Client: How does a nanobody grip a site that mixes oily side chains with acidic and polar ones? The target is a bacterial DUF4258 domain-containing protein.

Target: MDYRLTRHAIEGLGERSIPLQLVEMVLADPEQQFEEDGLMVYQSRFEGTQGKTYLLRVFVNTAVSPARVVTVYRTSKLNKYWR

Starting nanobody: DVQLVESGGGLVQPGGSLRLSCAYSGSTRNIKVIDWYRQAPGKERELVAGIKFRGGGEADSTNYADSVKGRFTISRDSAKNTVYLQMNSLKPEDTAVYYCNAAARARRLPYVYWGQGTQVTVSS

Consultant: It has to cover hydrophobic surface without stranding charges away from water. All structures and outcomes here are computed, and none has been checked by experiment. Numbering is sequential along each chain, not an antibody scheme. Mutated residues are the binder's, and their contact partners are the target's. Each round is compared with the baseline, the best design so far.

Client: What happens with R105V in CDR3? The arginine rests on the target's helical M25.

Consultant: The modelled interaction gets stronger, and this becomes the baseline. Valine keeps that contact, and the binder's K32 and A103 also reach M25, although hydrogen bonds to Q21 disappear. A compact nonpolar group probably suits methionine better than a long charged one.

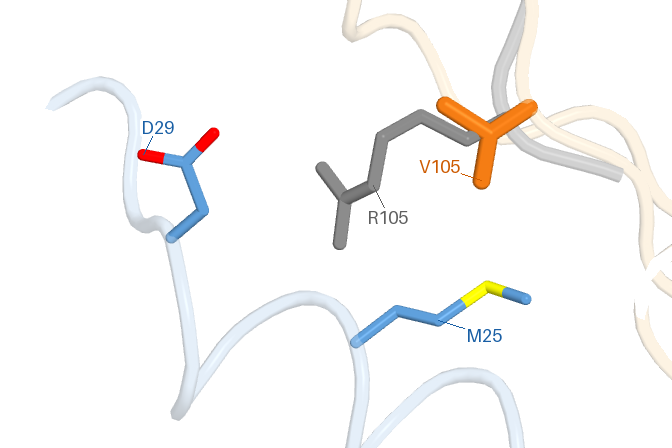
R105V near target M25 and D29, with the old side chain gray, the new one orange and target residues blue. Each close-up shows one of several predicted models, with close polar atoms joined by dashes; the text follows the consensus of the predictions, so the two can differ.

Client: And P110L? This CDR3 proline lies against L22 and F46, with a backbone hydrogen bond to E47.

Consultant: That is a predicted gain, carried forward. Leucine preserves those contacts and adds M25, apparently filling the hydrophobic patch between helix and strand more fully.

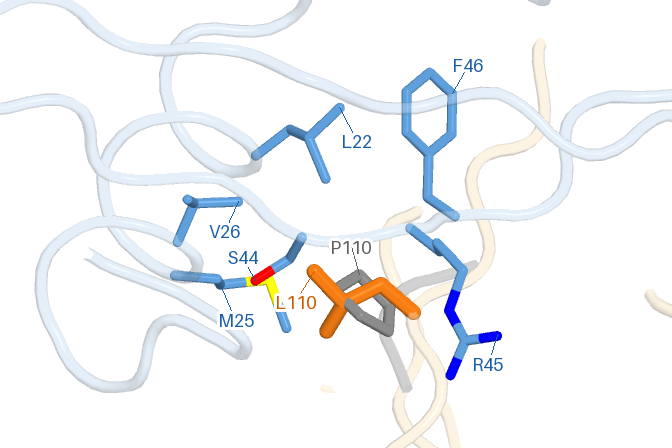
P110L with target L22, M25 and F46.

Client: What about V33T+Y111K? V33 in CDR1 touches Q21, and Y111 in CDR3 touches E47.

Consultant: The pair is predicted to strengthen binding and joins the baseline. Both residues keep their partners. Threonine may suit polar Q21, and lysine acidic E47, but neither can be credited separately.

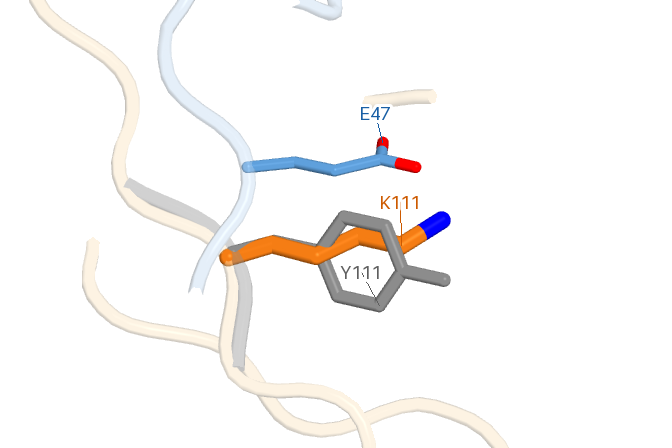
Y111K beside target E47.

Client: R108 in CDR3 forms a salt bridge with the loop residue D29. How does R108Y fare?

Consultant: It is predicted to weaken binding. Tyrosine finds no lasting partner. Losing the bridge may contribute, as may placing a bulky ring here.

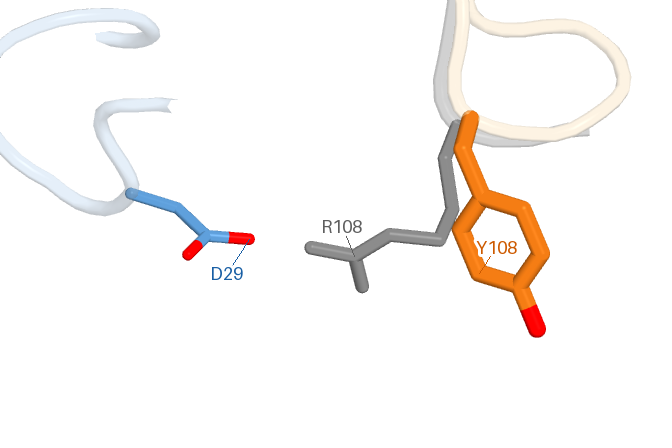
R108Y near target D29.

Client: T33 sits against Q21. What does T33S do?

Consultant: The prediction is essentially unchanged, so threonine stays. Serine hydrogen-bonds to Q21, suggesting that either small hydroxyl side chain serves.

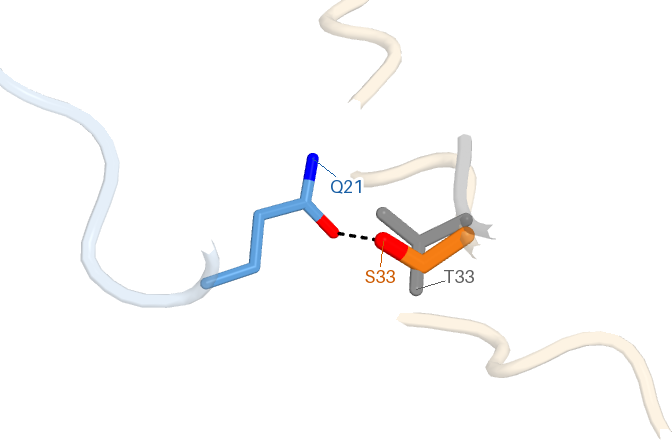
T33S beside target Q21.

Client: And K52S+Y113N? K52 in CDR2 has a salt bridge to E24, while Y113 in CDR3 grazes T49.

Consultant: The modelled interaction gets weaker. Serine loses hold of the target, and asparagine only brushes G48 and T49. The missing bridge is a plausible cause, though the pairing leaves that uncertain.

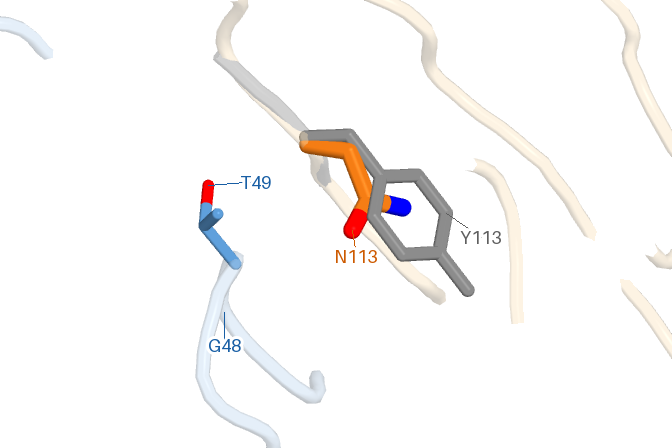
Y113N near target G48 and T49.

Client: K111 lies against E47. What about K111N?

Consultant: That is a large predicted loss, and the binder no longer has a reliable placement. Asparagine is short and neutral. Since tyrosine also supported a complex, reach along E47 may matter as well as charge.

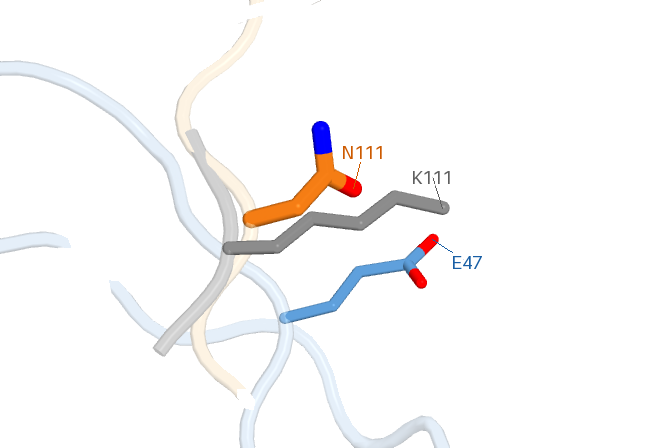
K111N beside target E47.

Client: How about A104I+V112T in CDR3? A104 skims M25. V112 nestles against P19, L22 and F46, and its backbone bonds to E47 and T49.

Consultant: Together they are predicted to destabilize the complex. Isoleucine still only skims M25, while threonine keeps the backbone bonds but loses L22. A hydroxyl in that oily patch is the likelier cost, though it is not isolated.

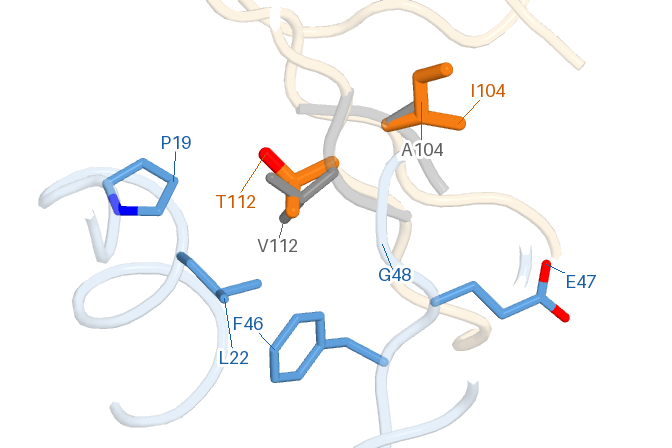
V112T and A104I, with target P19, L22, F46 and E47.

Client: L109 in CDR3 also touches E47. What does L109R bring?

Consultant: Predicted binding stays about level, and leucine remains. Arginine forms a salt bridge with E47, but the bridge from the binder's R108 to D29 disappears, perhaps cancelling the benefit.

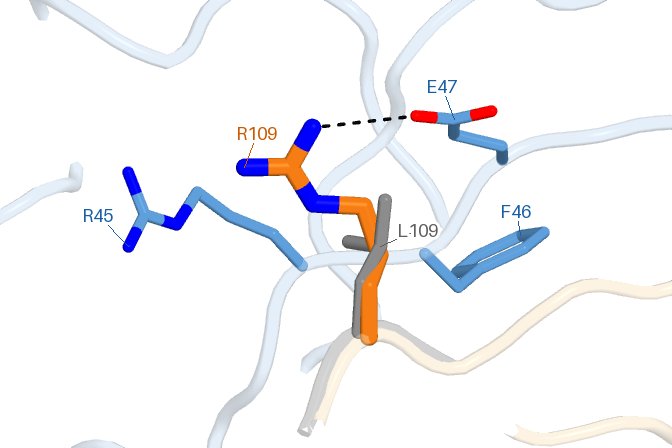
L109R with target R45, F46 and E47.

Client: What about A103V, where the CDR3 alanine contacts Q21?

Consultant: It is predicted to stabilize the complex and enters the baseline. Valine keeps Q21 and reaches P19, probably filling a small gap. The binder's R108 loses its bridge to D29, so that pairing looks dispensable.

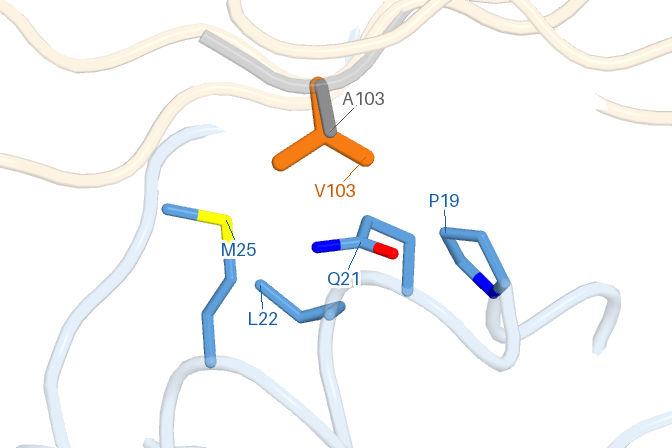
A103V with target P19, Q21, L22 and M25.

Client: N30 in CDR1 has no persistent target contact. And N30F?

Consultant: There is no appreciable predicted change, and it is not kept. Phenylalanine finds no partner either, so its ring presumably has nothing to cover.

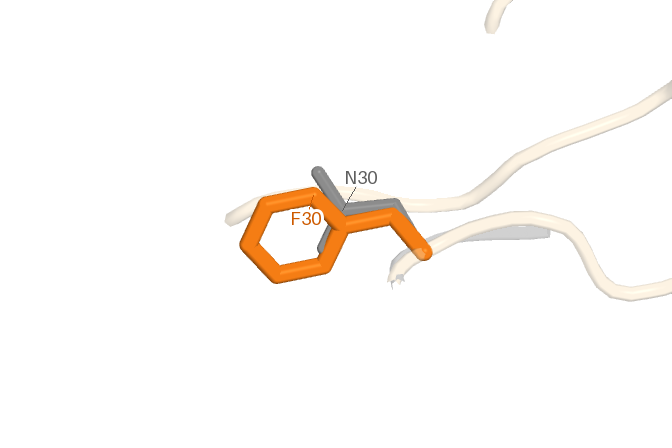
N30F, with no target residue close enough to draw.

Client: How does V103W+Y113H fare? V103 contacts P19 and Q21, and Y113 brushes T49.

Consultant: The modelled interaction gets much weaker. Tryptophan lies on L22, M25 and F46 instead, and histidine makes no stable contact. The binder's framework Y37 loses P19 and its hydrogen bond to the L20 backbone. The large ring may push the interface out of register, although histidine could contribute.

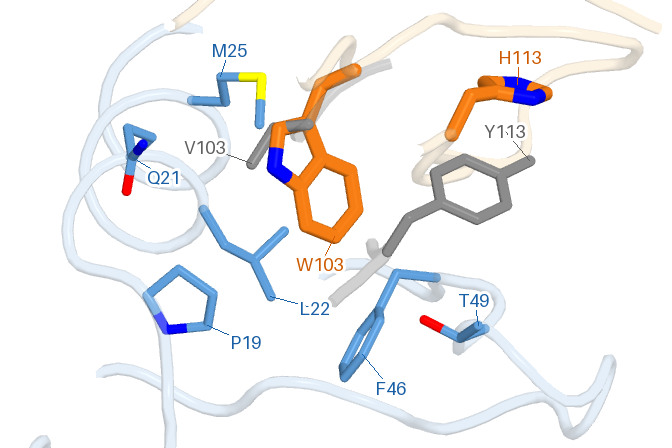
V103W and Y113H, with target P19, Q21, L22, M25, F46 and T49.

Client: R108 now only grazes D29. What about R108Q?

Consultant: The prediction holds steady, so the baseline stands. Glutamine has no regular partner, suggesting that this baseline does not need the charge.

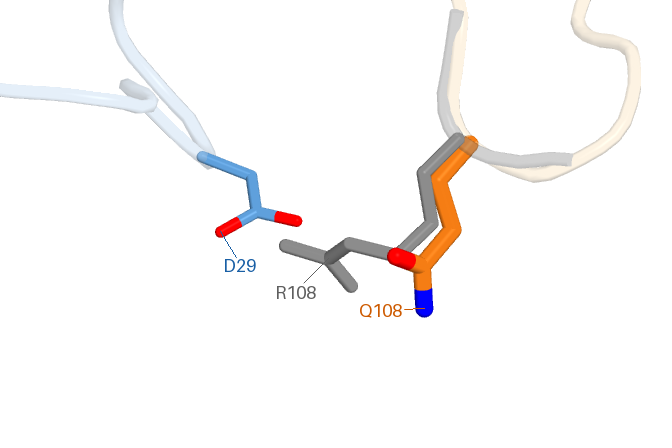
R108Q near target D29.

Client: And N101Q+K111N? N101 in CDR3 touches P19, and K111 now forms a salt bridge with E47.

Consultant: This is a predicted loss. Glutamine retains P19, but the binder's Y37 and V103 lose it, and asparagine hardly reaches E47. K111N was unfavorable alone on the earlier baseline, so it probably contributes.

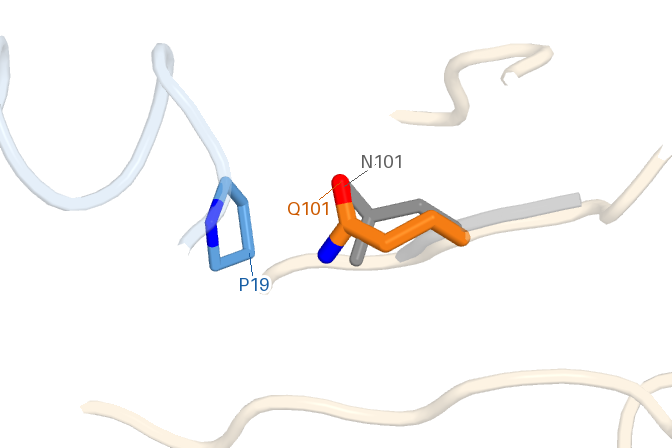
N101Q beside target P19.

Client: What does Y113R do, given the tyrosine's light touch on T49?

Consultant: Predicted binding is much the same, and tyrosine stays. Arginine adds a salt bridge to E47 and hydrogen bonds to the E47 and G48 backbone. However, the binder's V112 and W114 lose their backbone bonds to T49, which looks like an even trade.

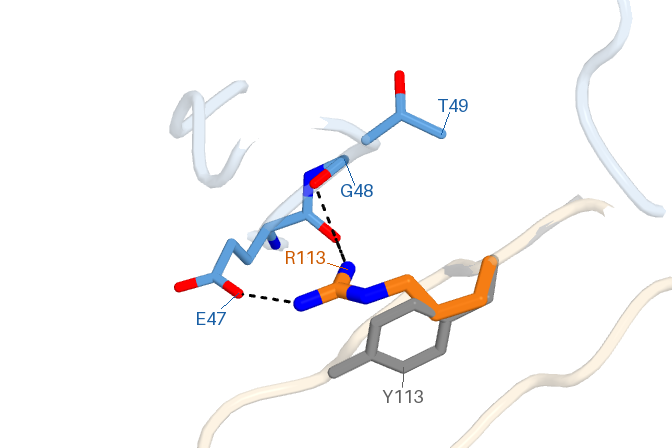
Y113R with target E47, G48 and T49.

Client: And V103Y, replacing the valine against P19 and Q21?

Consultant: It is predicted to weaken binding sharply, leaving no dependable bound arrangement. Alongside the tryptophan variant, this suggests room for valine but not for an aromatic ring.

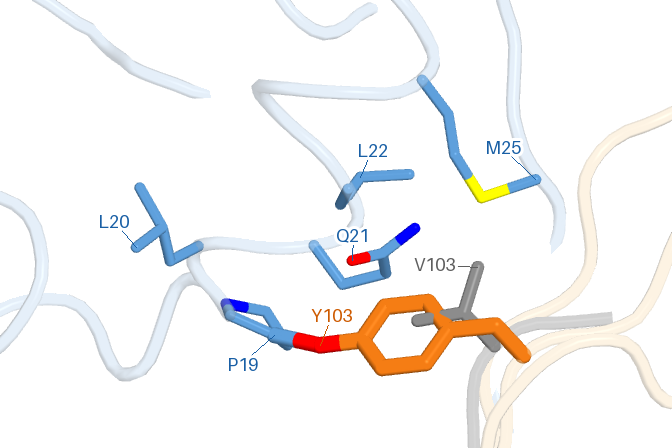
V103Y with target P19, Q21, L22 and M25.

Client: What about T33Y+V112K? T33 touches Q21, and V112 sits on P19, L22 and F46.

Consultant: That is a large predicted loss, with no trustworthy placement from which to read contacts. Burying lysine among hydrophobic residues would be costly, and tyrosine may crowd Q21. Either could be responsible.

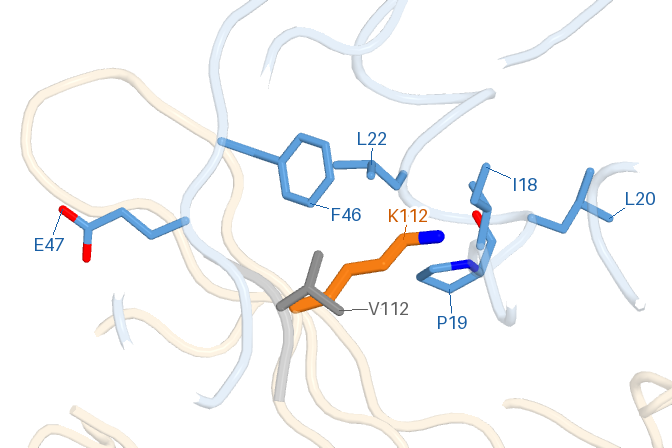
V112K laid onto the earlier design's pose, with target P19, L22, F46 and E47.

Client: How about R108K, where arginine just brushes D29?

Consultant: It is neutral in the predictions and is not adopted. Lysine keeps the charge but makes no sustained contact, consistent with a peripheral position.

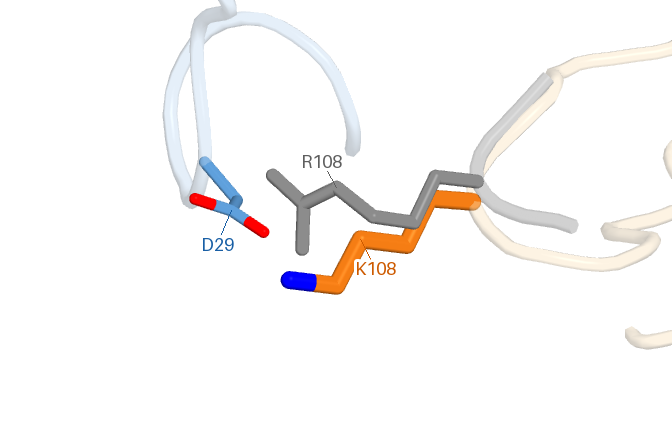
R108K near target D29.

Client: V105 now has only slight contact with M25. What does V105I do?

Consultant: The modelled interaction is about the same, and valine remains. Isoleucine makes no firm contact, so the extra carbon seems to add nothing.

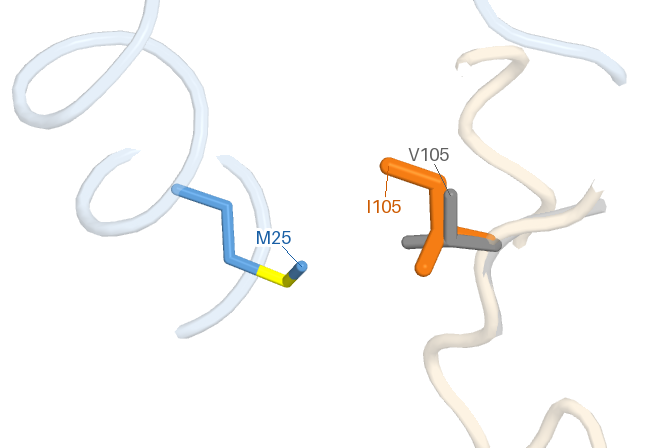
V105I near target M25.

Client: Which design comes out best overall?

Consultant: The one carrying V33T+A103V+R105V+P110L+Y111K. It is predicted to bind far more strongly than the start, with a confidently modelled interface.

Final nanobody: DVQLVESGGGLVQPGGSLRLSCAYSGSTRNIKTIDWYRQAPGKERELVAGIKFRGGGEADSTNYADSVKGRFTISRDSAKNTVYLQMNSLKPEDTAVYYCNAVAVARRLLKVYWGQGTQVTVSS

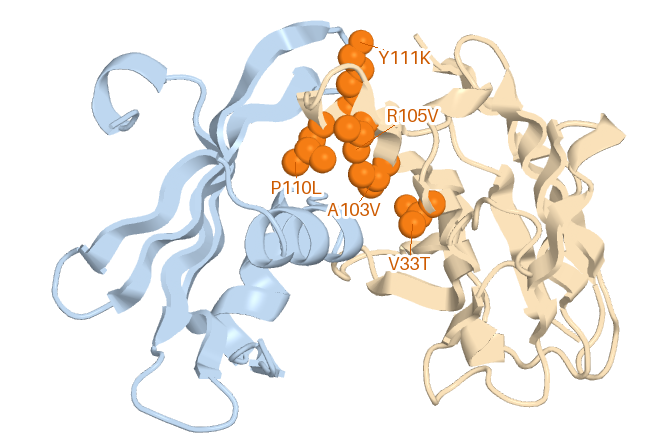
The final complex, with the target pale blue, the binder pale orange and the side chains that differ from the start as orange spheres.

Client: So what does this target want from a binder?

Consultant: The predictions favor nonpolar side chains of moderate size over the target's P19, L22, M25 and F46, supplied by the binder's V103, L110 and V112. The CDR3 backbone bonds to the target's E47 and T49, while the binder's Y37, N101 and W114 also cover P19.

Around that core, they favor a long side chain such as lysine at binder position 111, facing the target's E47, and a small residue at 33 against Q21. The binder's K52 bridge to E24 is probably worth keeping, and valine does better than arginine at 105.

They disfavor aromatic rings at 103, asparagine at 111, tyrosine at 108 and, on evidence from paired mutations only, polar or charged side chains at 112. Extra salt bridges from 109 or 113 bring no predicted gain, apparently because other contacts give way.